Interviewer: What surface does this antibody Fv cover?

Designer: A largely helical patch, with adjoining loops, on a DNA-binding helix-turn-helix protein from Coriobacteriaceae. All structures and binding outcomes here are computed, not measured.

Interviewer: The target sequence is MEKKERRLRLGRNIKARRIEAGHSMRQFAAMVGTSHNYLWEIETGRVSVGFDILCVIADSLGVRVRDLVDF

The starting binder is VH: QVQLVQSGAEVKETGESLNISCKVSGNSITSYIISWVRQMPGNGLEWMGRIEPKVSYINYRPSFQGHVTISADKSTSTAYLQWRSLKASDTAMYYCAREQPLLVRGVDSGSAITIWGQGTMVTVSS VL: EIVMTQSPLTLPVTPGAPASISCRSSQSVTDDDDDDDLDWYLQKPGQSPQLLIYLVSNRFSGVPDRFSGSGSGTDFTLKISRVEAEDVGVYYCMQDFPTIDFGQGTRLEIK

How do they meet?

Designer: Numbering runs sequentially along each chain; binder residues carry VH or VL, and the rest are the target's. VH covers Thr34, Ser35, Asn37, Tyr38 and Glu41. VL aspartates gather around Met25 and Arg26, while VL Phe97 rests against Met25, His36 and Trp40.

Interviewer: Do VH I33Y and VH V55L make the binder less effective?

Designer: Yes, far less, by prediction. VH Ile33 originally touches Ser35, and VH Val55 touches Tyr38 and Ile53. Larger side chains may crowd this area, but the variant cannot be placed reliably, so its contacts are unknown.

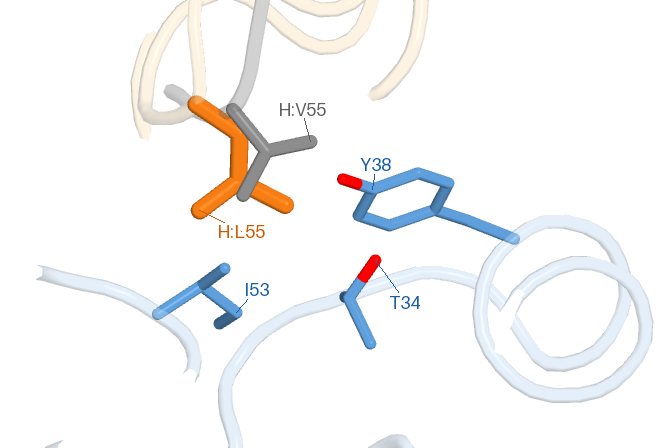
VH V55L near Thr34, Tyr38 and Ile53, with the old side chain gray, the new orange and target residues blue. These views use one predicted model apiece and draw its polar contacts as dashes; the text goes by what most predictions agree on, which may be fewer bonds.

Interviewer: Would VL D33E with VL F97T be worth keeping?

Designer: No, predicted binding declines. VL Glu33 still touches Ser24 but loses the aspartate's hydrogen bonds to the Met25 and Arg26 backbone. VL Thr97 trades aromatic packing for a hydrogen bond to Arg26. Either loss could matter.

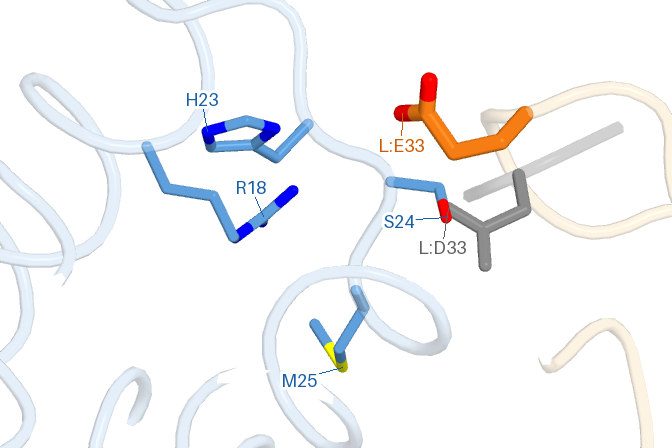
VL D33E near Ser24 and Met25, with the old binder overlaid on the new pose.

Interviewer: Do VH I33K and VH V55I reduce affinity?

Designer: Yes, computed affinity drops sharply. Both positions keep their partners, though VL Asp37 loses its hydrogen bond to His36. Lysine's charge may be unwelcome against Ser35, but the contacts hardly explain so large a fall.

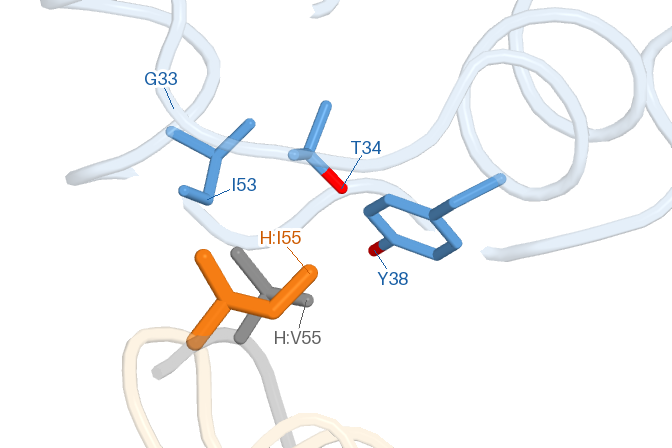
VH V55I near Tyr38 and Ile53.

Interviewer: What happens with VH V107N and VH S109E?

Designer: Binding is expected to stay put. Neither residue at VH 107 holds a steady contact. VH Glu109 gains a hydrogen bond to Arg26, but through its backbone, which requires no glutamate.

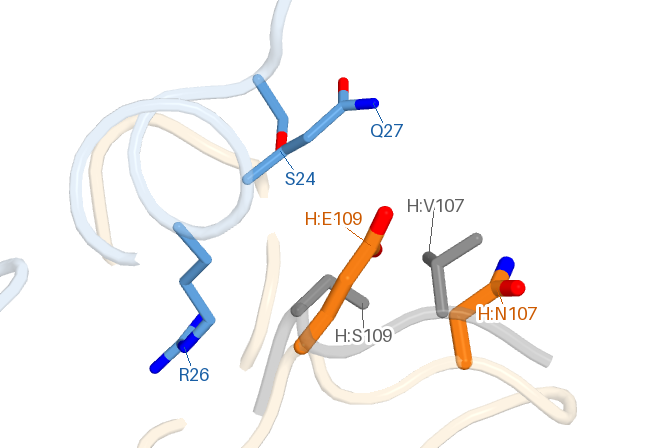
VH S109E and VH V107N near Arg26 and Gln27.

Interviewer: After VH E52T and VL D35Q, how does the variant compare with the best design so far?

Designer: It is predicted to bind worse. VH Glu52 hydrogen-bonds to Thr34 and Ser35, whereas the shorter threonine merely touches Thr34. Neutral VL Gln35 also gives up a salt bridge to Arg26.

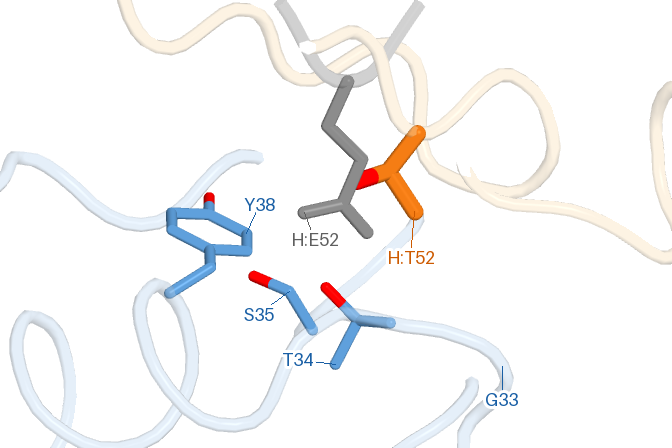
VH E52T near Thr34 and Ser35.

Interviewer: Do VH S109T and VL V29H make the binder less effective?

Designer: No, it is modelled as about equally effective. VH Thr109 settles against Arg26, which serine only grazes, and VL 29 still lacks a steady contact. Elsewhere, gains and losses may cancel: VH Val107 hydrogen-bonds to Gln27, while VL Asp31 loses its Arg26 salt bridge.

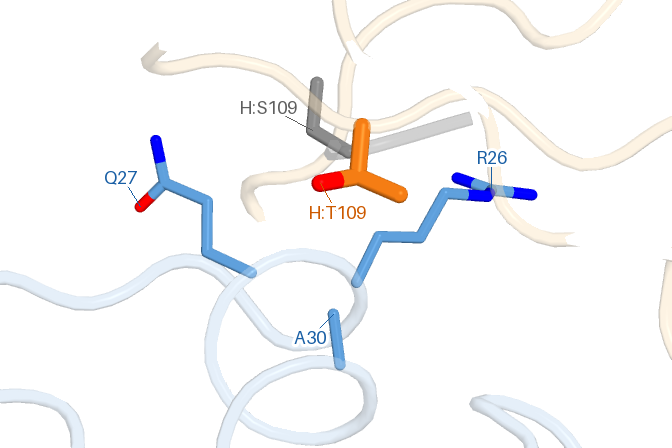
VH S109T near Arg26 and Gln27.

Interviewer: Would VH E52D with VL D33S be worth adopting?

Designer: No, computed binding weakens. VH Asp52 keeps the charge and a Thr34 hydrogen bond but loses Ser35, suggesting that reach matters. VL Ser33 loses the hydrogen bonds to the target backbone. A new salt bridge from VL Asp32 to Arg18 apparently cannot compensate.

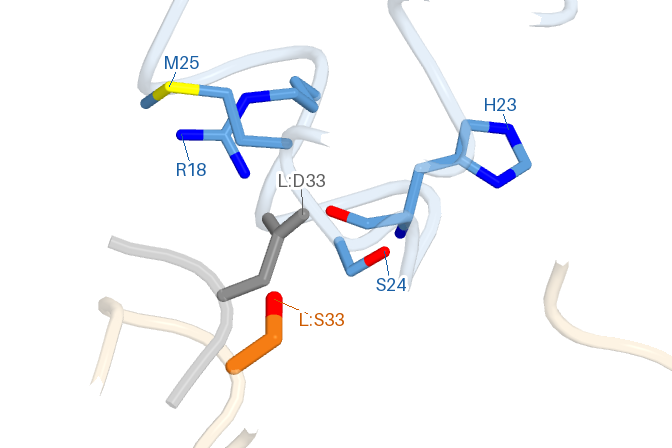
VL D33S near Arg18, Ser24 and Met25, with the old binder overlaid on the new pose.

Interviewer: Do VL V29D and VL P98R reduce affinity?

Designer: No, predicted affinity rises, and both substitutions are carried forward. Where valine has no steady contact, VL Asp29 forms a salt bridge and a backbone hydrogen bond with Arg26. VL Arg98 lies against Trp40, as proline does, but drops a backbone hydrogen bond to Asn37. Acid suits Arg26, and arginine can pair well with an aromatic ring, so either could help.

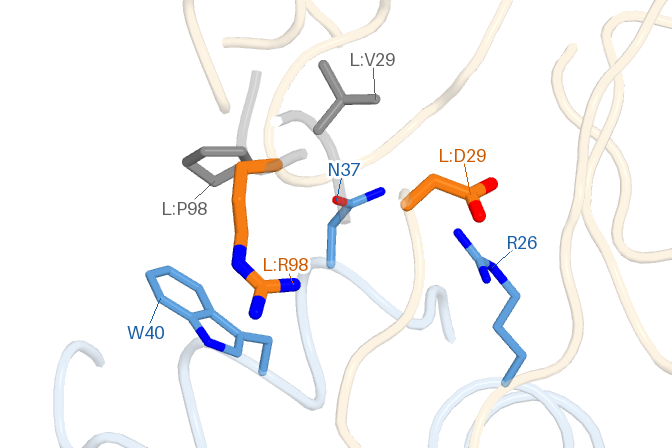
VL P98R and VL V29D near Arg26, Asn37 and Trp40.

Interviewer: What happens with VH G110P and VL R98P?

Designer: Modelled binding falls steeply. VH Pro110 touches Arg26 more than glycine does, and VL Pro98 retains Trp40. However, VL Asp29 loses its backbone hydrogen bond to Arg26, and VL Asp32 a salt bridge to Lys15. The rigid prolines may bend the loops unfavorably.

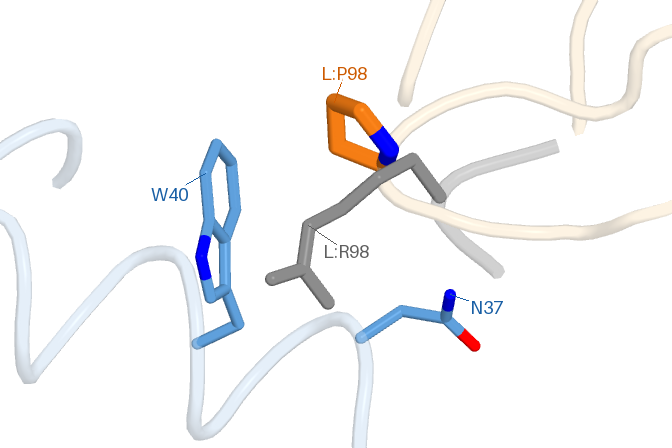
VL R98P near Asn37 and Trp40.

Interviewer: How does a variant with VH E52H and VL D34Y compare with the best design so far?

Designer: It is predicted to bind far worse. VH His52 holds Thr34 but not Ser35. By now VL Asp34 hydrogen-bonds to Ser24 and the Met25 and Arg26 backbone, and pairs with Arg26's charge. Tyrosine offers only packing, on Met25, Arg26 and His36, probably a poor exchange at such a polar site.

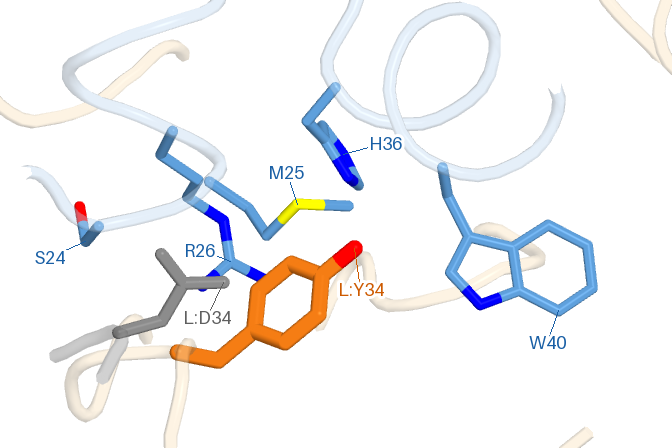
VL D34Y near Ser24, Met25, Arg26 and His36.

Interviewer: Do VH Y32E and VH S109T make the binder less effective?

Designer: No, more effective in the predictions, so both stay. The contacts don't explain why: VH 32 has no steady partner either way, and VH Thr109 keeps serine's packing against Arg26 and Gln27 while losing a hydrogen bond to the Arg26 backbone. The earlier variant containing VH S109T is neutral, so threonine cannot simply take the credit.

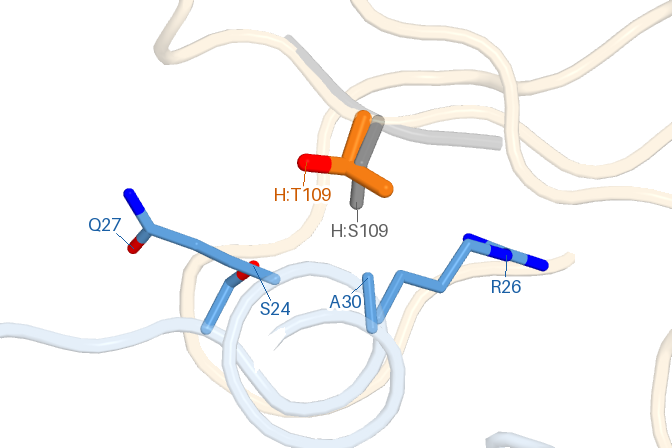
VH S109T near Ser24, Arg26 and Gln27.

Interviewer: Would reverting with VH T109S and VL R98P be worthwhile?

Designer: No, predicted binding declines. VH Ser109 keeps the same packing, and VL Pro98 retains Trp40 and regains its Asn37 hydrogen bond. The cost may lie elsewhere, since VL Asp29 loses its salt bridge to Arg26.

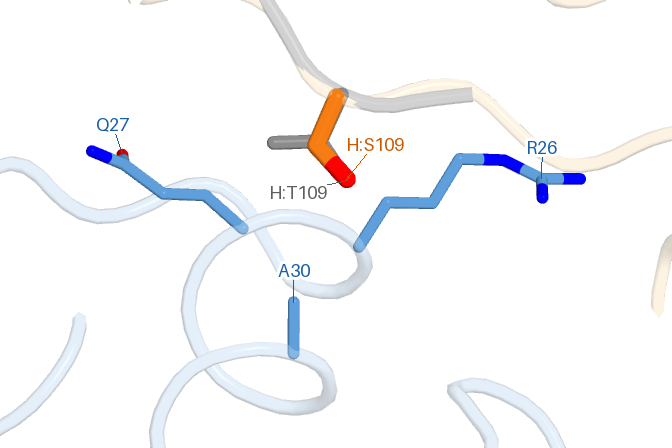
VH T109S near Arg26 and Gln27.

Interviewer: Do VH P101Y and VH D108Y reduce affinity?

Designer: No, computed affinity increases, and both are kept. VH Pro101 touches only Ala30; tyrosine also reaches Arg26, Ser35 and His36, hydrogen-bonding to the histidine and its backbone. VH 108 has no steady contact before or after. That points to VH Tyr101 filling out the interface, although no variant isolates it.

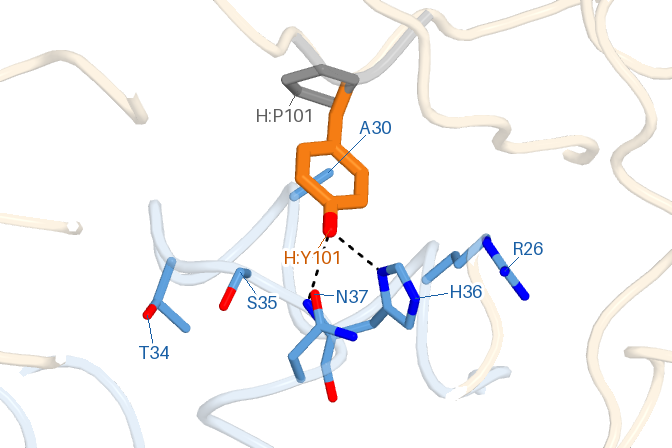
VH P101Y near Arg26, Ala30, Ser35 and His36.

Interviewer: What happens with VL D37Q and VL D96S?

Designer: Binding is expected to go down. VL Gln37 still touches Arg26 but cannot form the salt bridge. VL Ser96 keeps a backbone hydrogen bond to Arg26 while losing the aspartate's contacts with His36 and Asn37. VH Tyr101 also loses much of its hold on His36, suggesting these residues support one another.

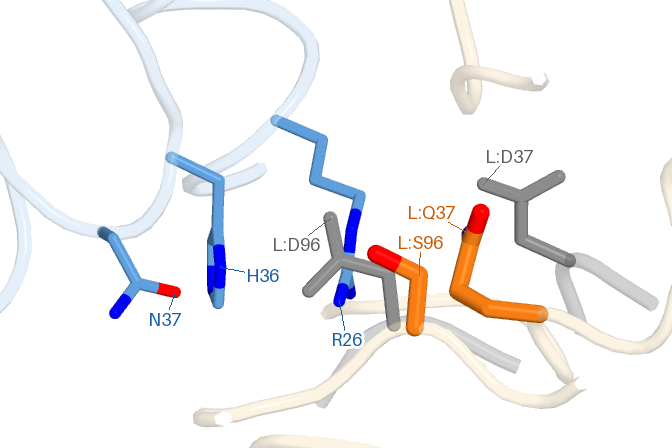
VL D96S and VL D37Q near Arg26, His36 and Asn37.

Interviewer: Following VL D29G and VL R98I, how does binding compare with the best design so far?

Designer: It is predicted to be comparable, and neither is adopted. VL Gly29 swaps the Arg26 salt bridge for a backbone hydrogen bond. VL Ile98 keeps Trp40 and adds a backbone hydrogen bond to Asn37. Neither charge seems essential, at least when both are replaced together.

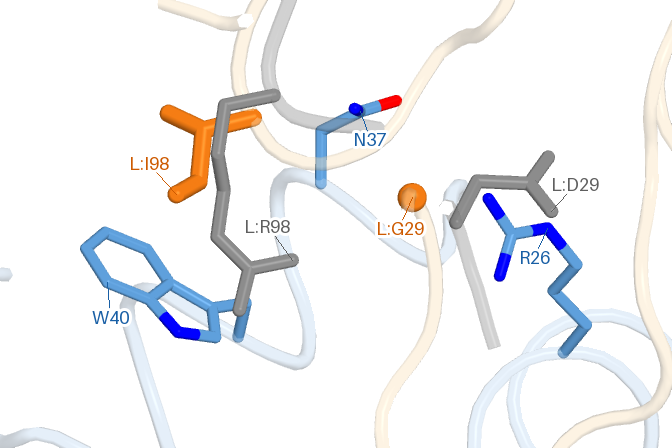
VL R98I and VL D29G near Arg26, Asn37 and Trp40.

Interviewer: With the new tyrosines present, do VH T109S and VL R98P make the binder less effective?

Designer: Yes, it is modelled as less effective. VH Ser109 loses Gln27 and only brushes Arg26, while VL Pro98 exchanges Trp40 packing for a backbone hydrogen bond to Asn37. Nearby, VL Asp96 gains a salt bridge to Arg26 but loses its Asn37 hydrogen bond. Looser packing may be responsible.

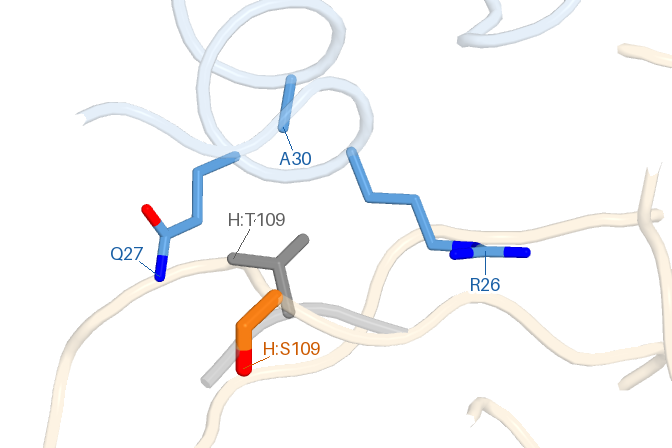
VH T109S near Arg26, Gln27 and Ala30.

Interviewer: Which design is best overall?

Designer: The one carrying VH Y32E, P101Y, D108Y and S109T with VL V29D and P98R. It is predicted to bind far better than the start, with a confidently modelled interface. Its sequence is VH: QVQLVQSGAEVKETGESLNISCKVSGNSITSEIISWVRQMPGNGLEWMGRIEPKVSYINYRPSFQGHVTISADKSTSTAYLQWRSLKASDTAMYYCAREQYLLVRGVYTGSAITIWGQGTMVTVSS VL: EIVMTQSPLTLPVTPGAPASISCRSSQSDTDDDDDDDLDWYLQKPGQSPQLLIYLVSNRFSGVPDRFSGSGSGTDFTLKISRVEAEDVGVYYCMQDFRTIDFGQGTRLEIK

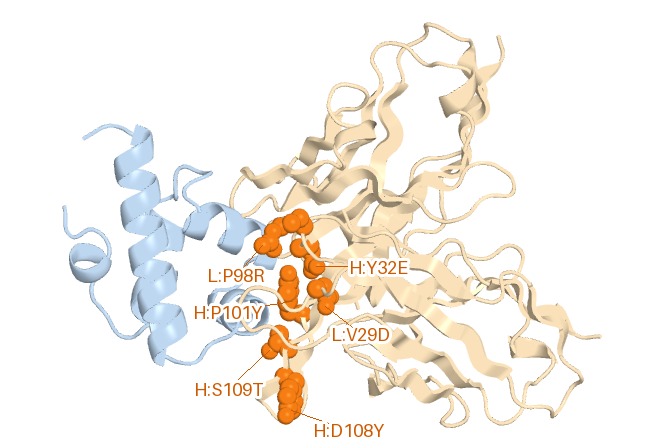
The final complex, with the target pale blue, the binder pale orange and substituted side chains as orange spheres.

Interviewer: What does this target want from a binder?

Designer: The predictions favor acidic side chains around Arg26, especially VL Asp34 and VL Asp37, with VL Asp96 beside His36 and Asn37; VL Asp29 appears more negotiable. They favor glutamate's reach at VH 52 to span Thr34 and Ser35, and tyrosine at VH 101 to pack and hydrogen-bond at His36. VH Thr109 covers Arg26 and Gln27, and VH Tyr57, never varied, covers Tyr38 and Glu41. Against Trp40, arginine or isoleucine serves at VL 98.

They disfavor returning proline there, neutralizing the key acids, and enlarging VH Ile33 and VH Val55 together. Because the substitutions all come in pairs, each single-position preference remains an inference.